# Nanobody substitutions against an Acinetobacter bacteriophage protein

The target, an Acinetobacter bacteriophage protein: MQLNSKVAVVGQRLKSTPEDVRSMPMAGAGTLNDGQVACDAGDGVRCSVVGGGLRPIGIVVHQHIGKNGSDSSGKEAYQQYDVPPIMRVGRIWVKPAVPITATGGKVYIRTANATTNNPLGSYQTSATDGTELVGATWDCISNADGMAIVQLRGA

The starting nanobody, numbered sequentially rather than by an antibody scheme: QVQLQESGGGLVQAGGSLRLSCAASGSTSGINIMGWYRQAPGKLRELVAAISSDGFINYADSVKGRFTISRDNAKNTVYLQMNSLKAEDTAVYYCNAFRIRGRRYSDYWGQGTQVTVSS

In silico complex, binder last:
């Protein structure tokens, strides 16, 4: 039974578009959660958290199961040896660190000079301290909850 | 619980070809990804090629166009056809498998097979 929600959920995919969601073995330390960016772990097979110059490749799709770790706030999260669902192509809700004020722009991921308000892996519209999620674009402006849609085209 | 056995390594002249095979045995249900990694002396182990049970394939940039990975799901066997071999392809080649059960995985590694490319 699927419950309809009037509030977007981070990592919720928008169905009826072409999409490619891969179950990717998670490597390395750290945690991933719904709507966060995953990187290539260096081998094109496994995913990892943002770091170490690794290439952003997709976004964690929301689901209720498969999380065997805990993040720093105690919330369940994916960790090493989990197999999170990573969207490579499709449309997906995220929560950017900045308001999205126009569609069609490139999506950048914070990869340097992190702050409390702009941690590593956060979404931004500026290339400053960021790495492009190649082929991704903003598909809507931010809603009232600060959420927006990313269109992924294969990074 | 999963055993991987490589075969097909050896000495070959530059420009030549080799075909590696890796057969999985034991508790093979749930093997989703099989592939080949290699490690040269003094270097980190690196991906060469991987193939999923549903046919997704990934190659390292250094081998694209020269190497072809394929899989026989019925035999739980993966093959690596290596053409146009170069001296830099000299390494120990390790078969690898990711067994995914539920939302977790285990990885398994073969003992490795030496490939040596002479000039």
């Amino acid at each position: 039974m699927q419950l309809n929600s009037k509030v977007a959920v981070v990592g919720q995919r928008l169905k009826s578009t072409p999409e490619d969601v891969r179950s990717m073995p998670m490597a390395g330390a750290g945690t991933l959660n719904d709507g966060q960016v995953a990187c290539d772990a260096g081998d094109g097979v496994r995913c990892s958290v943002v770091g170490g110059g690794l290439r952003p490749i997709g976004i964690v799709v929301h689901q209720h199961i498969g999380k065997n770790g805990s993040d720093s706030s105690g919330k369940e999260a994916y960790q090493q040896y989990d197999v999170p669902p990573i969207m490579r192509v499709g449309r997906i809700w995220v929560k950017p660190a900045v308001p999205i004020t126009a569609t069609g722009g490139k999506v950048y991921i914070r990869t340097a000079n992190a702050t409390t308000n702009n941690p590593l892996g956060s979404y931004q519209t500026s290339a400053t301290d960021g790495t492009e999620l190649v082929g991704a674009t903003w598909d809507c402006i931010s809603n009232a909850d600060g959420m927006a849609i990313v269109q992924l085209r294969g990074a | 619980q999963v055993q991987l056995q490589e075969s097909g390594g050896g000495l070959v002249q530059a420009g030549g070809s080799l075909r590696l095979s890796c057969a999985a045995s034991g508790s093979t249900s749930g093997i989703n990804i099989m592939g080949w990694y290699r490690q040269a002396p003094g270097k980190l182990r690196e991906l060469v090629a991987a193939i999923s049970s549903d046919g997704f394939i990934n190659y390292a940039d250094s081998v694209k166009g020269r190497f072809t990975i394929s899989r026989d799901n019925a035999k739980n066997t993966v093959y690596l056809q290596m053409n146009s071999l170069k001296a830099e392809d000299t390494a120990v080649y390790y078969c690898n498998a990711f067994r995914i059960r539920g939302r977790r995985y285990s990885d398994y590694w073969g003992q490795g097979t030496q490939v040596t490319v002479s000039s």

All structures and binding outcomes here are computed predictions, not measurements.

## Round 1

The nanobody's CDR3 changes from R to H at position 103 and D to E at 107. R103 lies against target I65 and G66 and bonds backbone to backbone with V83; D107 has no lasting contact.

With these substitutions, binding is likely to be better, and the variant becomes the reference for further comparison. H103 keeps I65 and G66 but loses the backbone bond. E107 forms a salt bridge with target R46, a plausible source of the gain, though neither substitution is tested alone.

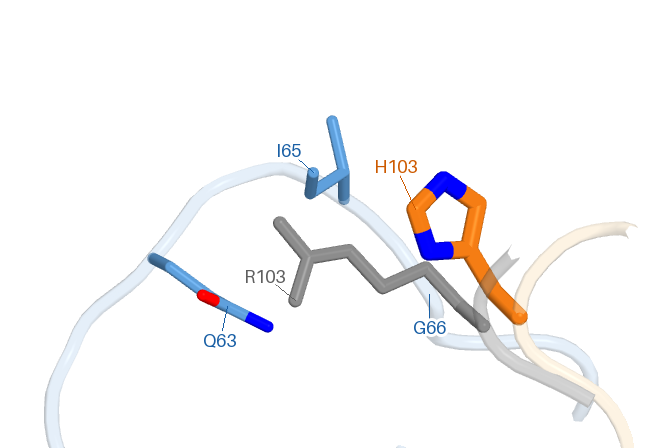
R to H at position 103 near target Q63, I65 and G66, with the old side chain gray, the new one orange and the target blue. In every panel, a dashed line is a polar contact in that particular model; only those that persist from model to model count as bonds in the text.

## Round 2

Next come F to G at position 56 in CDR2 and I to L at 100 in CDR3. F56 grazes target R22, and I100 rests on V83.

Their predicted effect is to weaken binding greatly, so both are dropped. G56 has no side chain to offer, L100 only brushes target P25 and V83, and binder F98 loses P25. Thinner packing may be responsible.

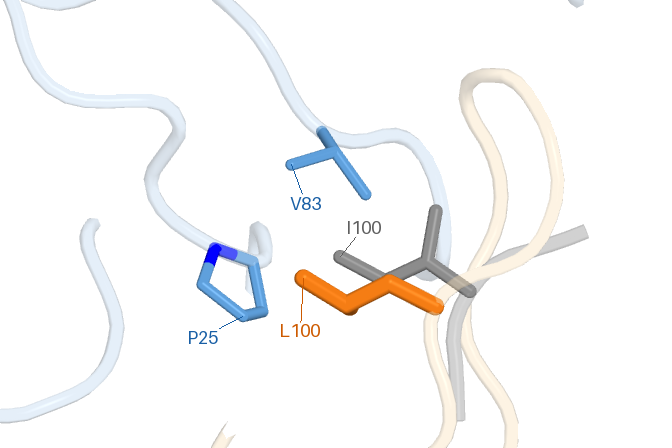
I to L at position 100, beside target P25 and V83.

## Round 3

This round changes R to K at position 104 and Y to K at 105, both in CDR3. R104 touches target N68 and Y81, hydrogen-bonds to Q80's backbone and salt-bridges D82. Y105 contacts target P25, M26, Y81 and V83, hydrogen-bonding to the backbones of M26 and Y81.

In simulations, the variant is predicted to bind far less favorably than the reference, which stands. No reliable pose emerges. Lysine preserves arginine's charge, but probably replaces neither its branched hydrogen-bonding tip nor tyrosine's ring.

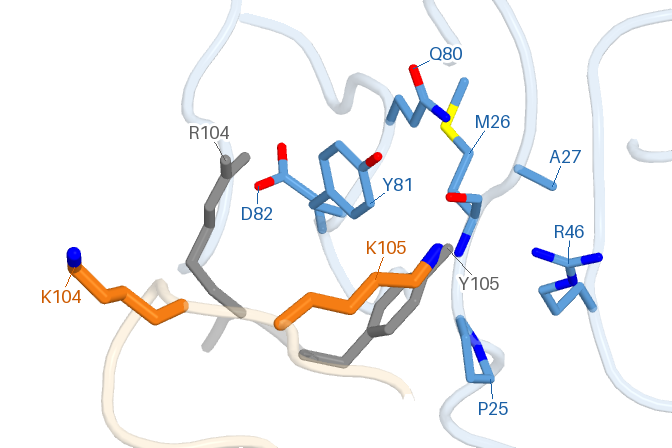
R to K at 104 and Y to K at 105, overlaid on the reference pose near target M26, Y81 and D82.

## Round 4

The substitutions are I to W at position 33 in CDR1 and R to S at 104. I33 sits against target P25 and V45; R104 pairs with D82.

Afterward, predicted affinity is much lower, and the reference stays. The binding mode is uncertain. Tryptophan may crowd the site, while serine lacks arginine's reach and charge.

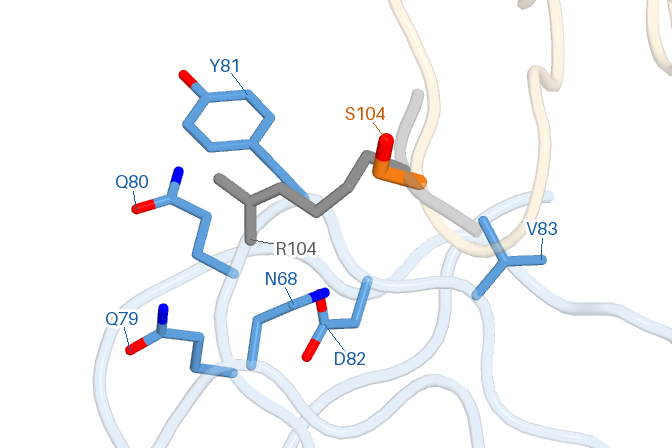
R to S at position 104, near target N68, Y81 and D82.

## Round 5

Here the changes are H to N at position 103 and Y to M at 105. H103 meets target I65 and G66, while Y105 spans P25, M26, Y81 and V83.

If both are made, binding is likely to be far poorer, so neither is kept. The complex cannot be placed reliably. Methionine is hydrophobic but has no ring or hydroxyl, which may matter here.

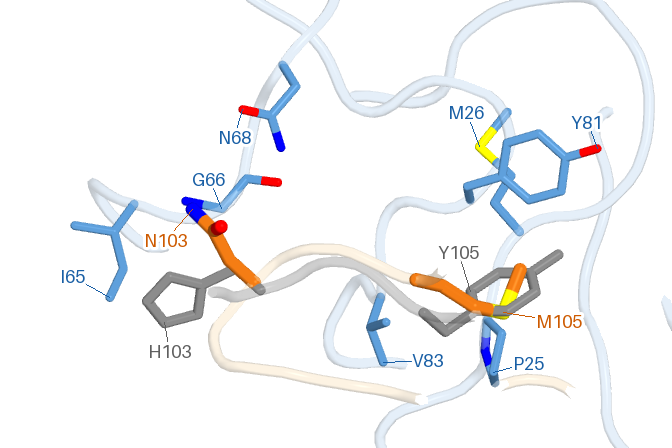
H to N at 103 and Y to M at 105, among target M26, I65, G66 and Y81.

## Round 6

CDR3 takes F to Y at position 98 and Y to S at 105. F98 covers target P25, V45 and R46; Y105 also leans on P25.

What this does to modelled binding is weaken it sharply, and the reference holds. Y98 hydrogen-bonds to target R46 but gives up P25 and V45. S105 retains P25 and bonds to Y81's backbone, yet loses M26 and V83. The new polar bonds apparently cannot repay the lost packing.

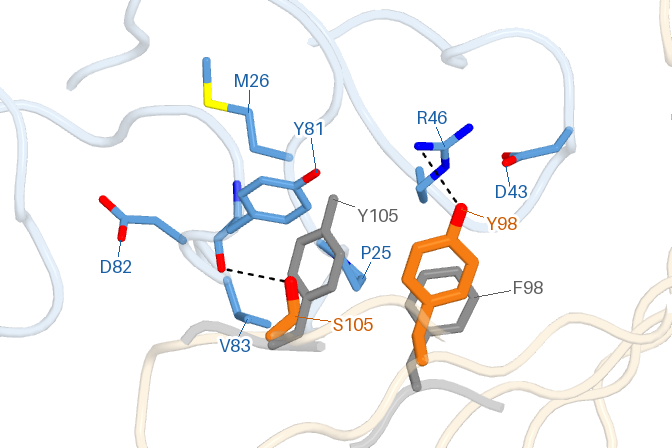
F to Y at 98 and Y to S at 105, near target P25, R46 and Y81.

## Round 7

The pair is F to G at position 98 and R to D at 104. F98 lies across target P25, V45 and R46, and R104 bridges to D82.

The variant is computed to bind far less favorably and is set aside. Its pose is unresolved, but glycine would leave nonpolar surface uncovered, and aspartate could repel target D82.

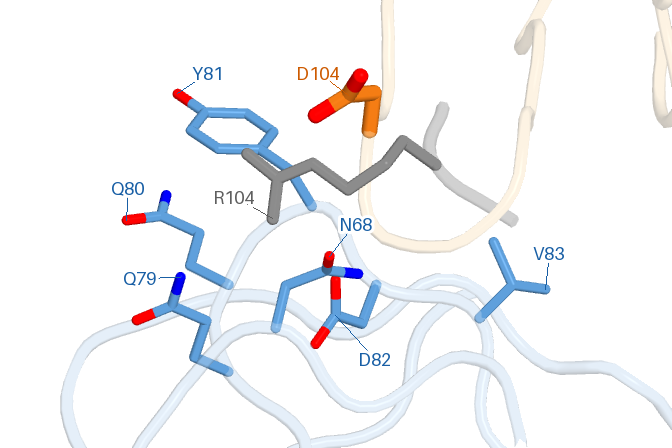
R to D at position 104, overlaid on the reference pose near target Q80, Y81 and D82.

## Round 8

The substitutions are F to H at position 56, F to M at 98 and I to Y at 100. On the target, F56 skims R22, F98 contacts P25, V45 and R46, and I100 touches V83.

After these changes, predicted affinity is higher, and this variant becomes the reference. H56 lies against target R22 and hydrogen-bonds to it. M98 preserves phenylalanine's contacts. Y100 keeps V83 and reaches S23, bonding to its backbone. Adding hydrogen bonds without sacrificing packing probably helps, though the credit cannot be divided.

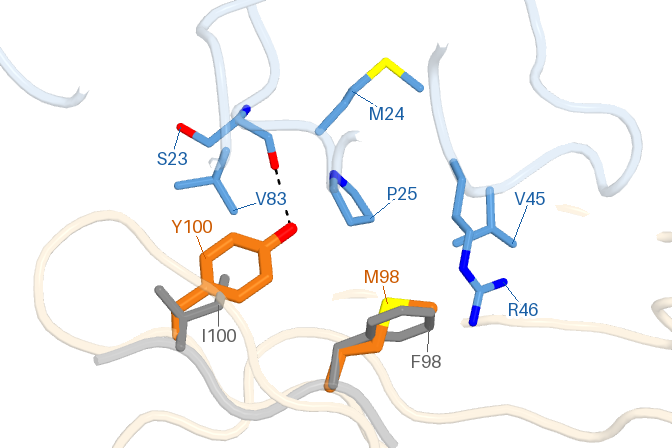
F to M at 98 and I to Y at 100, near target S23, P25, V45 and V83.

## Round 9

CDR3 changes from N to R at position 96 and Y to S at 100. N96 lightly touches target R46; Y100 links S23 and V83.

With both in place, binding is likely to be far poorer, so the reference stays. No dependable pose is found. R96 might repel target R46, and serine is probably too short to span tyrosine's site.

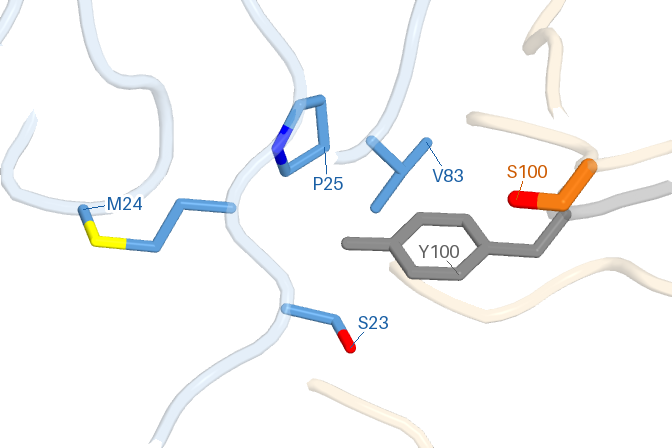
Y to S at position 100, near target S23, P25 and V83.

## Round 10

This round tries R to Y at position 104 and Y to I at 105. Both original residues contact target Y81, with R104 also engaging D82 and Y105 engaging M26.

The computed effect is much weaker binding, and both are discarded. Placement is uncertain, but these side chains can supply neither the salt bridge at 104 nor the hydroxyl at 105.

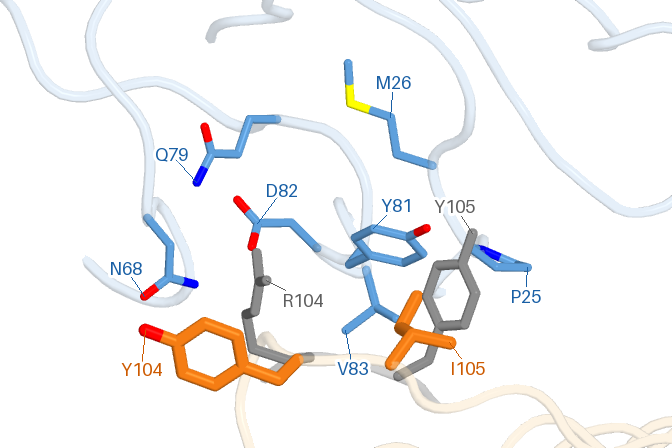
R to Y at 104 and Y to I at 105, overlaid on the reference pose near target M26, Y81 and D82.

## Round 11

CDR2 takes H to L at position 56 and N to D at 58. H56 hydrogen-bonds to target R22, and N58 to the backbone of G44.

In simulations, this variant is predicted to bind less favorably than the reference, which remains. L56 still touches R22 and D58 just brushes G44, but both hydrogen bonds vanish, a likely cost. Framework Y37 also stops resting against target D43.

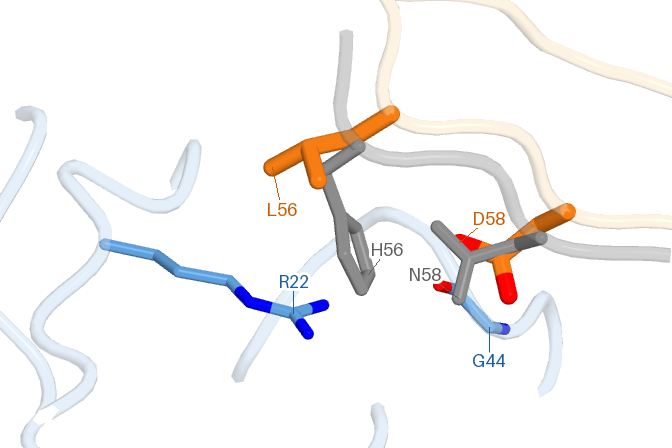
H to L at 56 and N to D at 58, beside target R22 and G44.

## Round 12

The changes are I to V at position 33 and Y to S at 100. I33 contacts target P25 and V45; Y100 contacts S23 and V83.

Predicted affinity ends up much lower, and neither carries forward. V33 reaches only V45, and S100 finds no lasting partner. Binder L47 loses target V45 and H56 loses R22, suggesting that the shorter side chains loosen the wider interface.

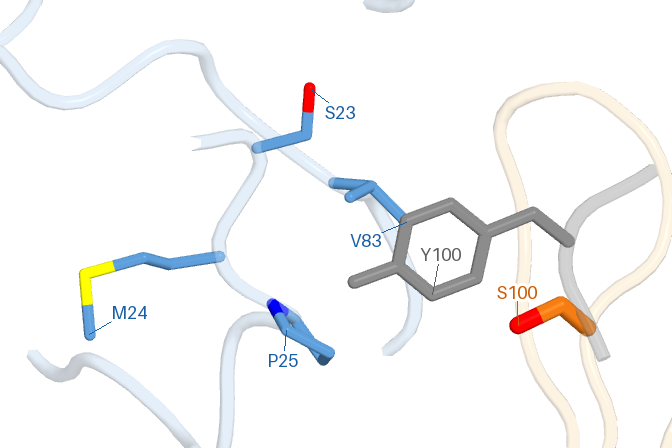
Y to S at position 100, with target S23, M24, P25 and V83.

## Round 13

Next are I to R at position 33, Y to I at 100 and E to D at 107. On the target, I33 meets P25 and V45, Y100 meets S23 and V83, and E107 pairs with R46.

If these are made, binding is likely to be far poorer; the reference is unchanged. D107 keeps the salt bridge, so either acid can reach. R33 loses P25, I100 loses S23, and binder L47 and H56 again lose V45 and R22, which more plausibly explains the decline.

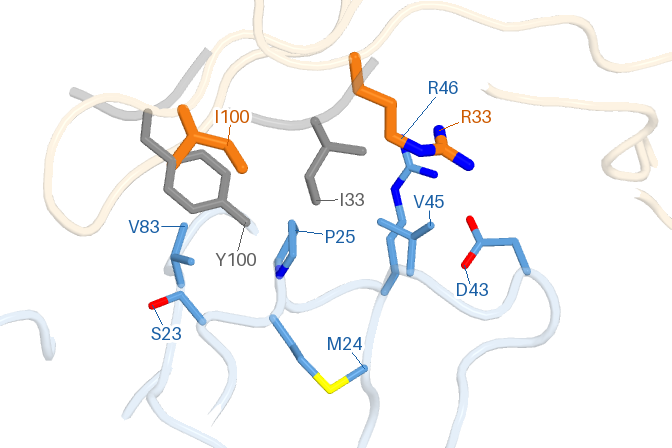
I to R at 33 and Y to I at 100, near target S23, P25, V45 and V83.

## Round 14

CDR3 takes Y to I at position 100 and H to F at 103. Y100 touches target S23 and V83; H103 touches I65 and G66.

The predicted result is greatly weakened binding, so both are dropped. F103 keeps histidine's contacts and adds a backbone bond to V83, while I100 holds only V83. Losing S23 is the likelier cause, though it is not isolated.

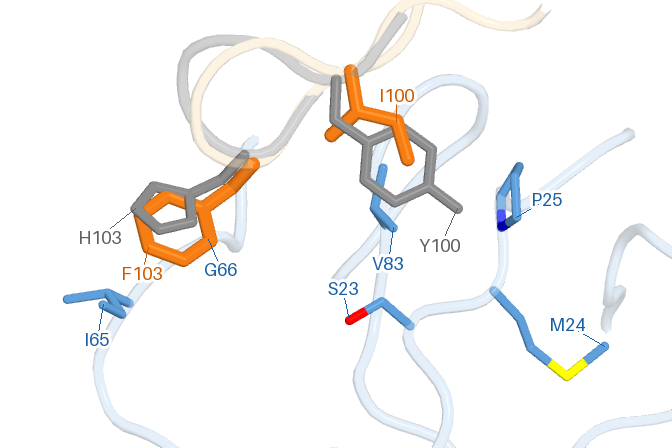
Y to I at 100 and H to F at 103, near target S23, I65, G66 and V83.

## Round 15

The substitutions are A to R at position 50 in CDR2, Y to F at 100 and E to W at 107. A50 grazes target V45, Y100 bonds to S23's backbone, and E107 bridges to R46.

From simulations of the complex, the variant is expected to bind far less favorably, and the reference stays. No trustworthy pose results. R50 may not fit, while F100 lacks the hydroxyl and W107 the charge.

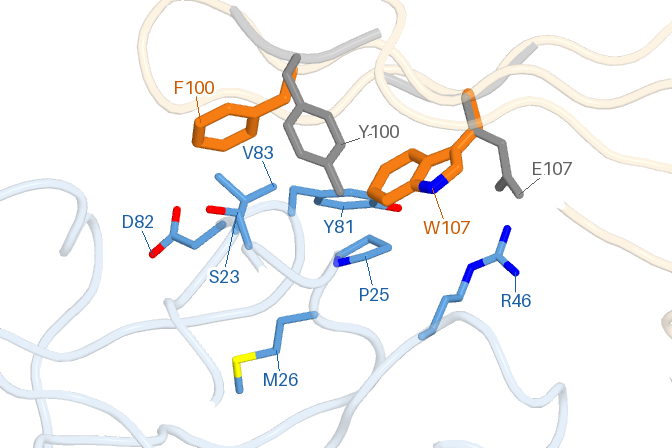
Y to F at 100 and E to W at 107, overlaid on the reference pose near target S23, R46 and V83.

## Round 16

This round combines A to R at position 50, H to Y at 56 and Y to F at 105. A50 skims target V45, H56 bonds to R22, and Y105 bonds to M26's backbone.

Expected affinity is then much lower, and none is retained. The pose is again unresolved. Crowding by R50 could suffice, so the missing hydroxyl at 105 cannot be singled out.

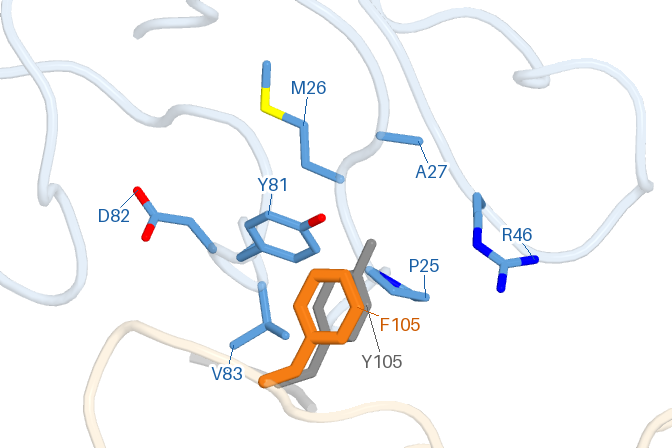
Y to F at position 105, overlaid on the reference pose near target P25, M26 and Y81.

## Round 17

The changes are A to L at position 50 and R to Q at 104. A50 lies near target V45, and R104 salt-bridges D82.

With this pair, binding is likely to be far poorer, and the reference stands. Q104 keeps only a hydrogen bond in place of the salt bridge. L50 gains contact with target D43 and V45, but binder I33 loses P25, L47 loses V45 and H56 loses its bond to R22. The added bulk may displace these neighbors.

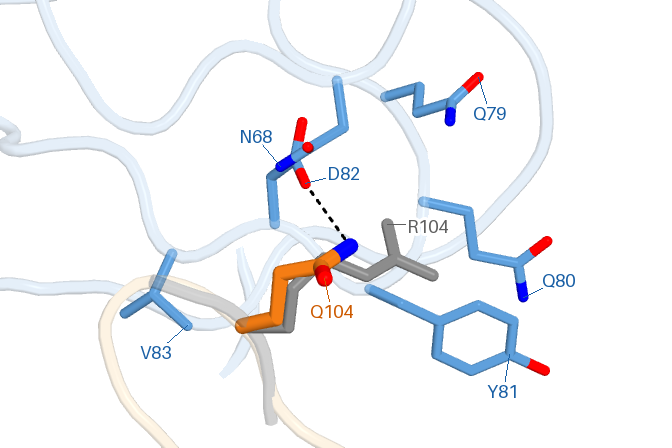
R to Q at position 104, near target N68, Y81 and D82.

## What the predictions favor

The best design comes from round 8 and carries H56, M98, Y100, H103 and E107. It is predicted to bind far better than the start, with a confidently modelled interface.

Its sequence: QVQLQESGGGLVQAGGSLRLSCAASGSTSGINIMGWYRQAPGKLRELVAAISSDGHINYADSVKGRFTISRDNAKNTVYLQMNSLKAEDTAVYYCNAMRYRGHRYSEYWGQGTQVTVSS

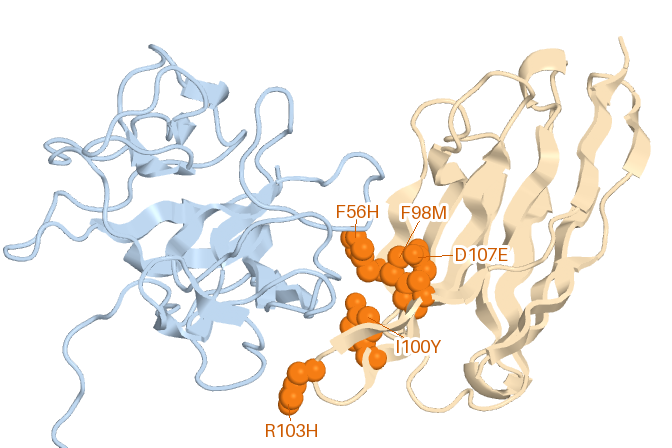
The final complex, with the target pale blue, the binder pale orange and side chains that differ from the start as orange spheres.

The predictions favor a CDR3 built around R104, paired with target D82, and Y105, spread across target P25, M26, Y81 and V83. They also favor tyrosine at 100 to reach target S23, an acid at 107 facing R46, and histidine at 103 against I65 and G66.

Around target V45, the models prefer nonpolar side chains at binder I33, L47 and M98, with a small alanine at 50. Binder Y37, H56 and N58 add hydrogen bonds to target D43 and R46, R22, and the G44 backbone, respectively.

The predictions argue against replacing 104 or 105, shrinking 100, enlarging 50, or trading nonpolar packing for a polar bond. Because substitutions always come in combination, each single-position preference remains an inference.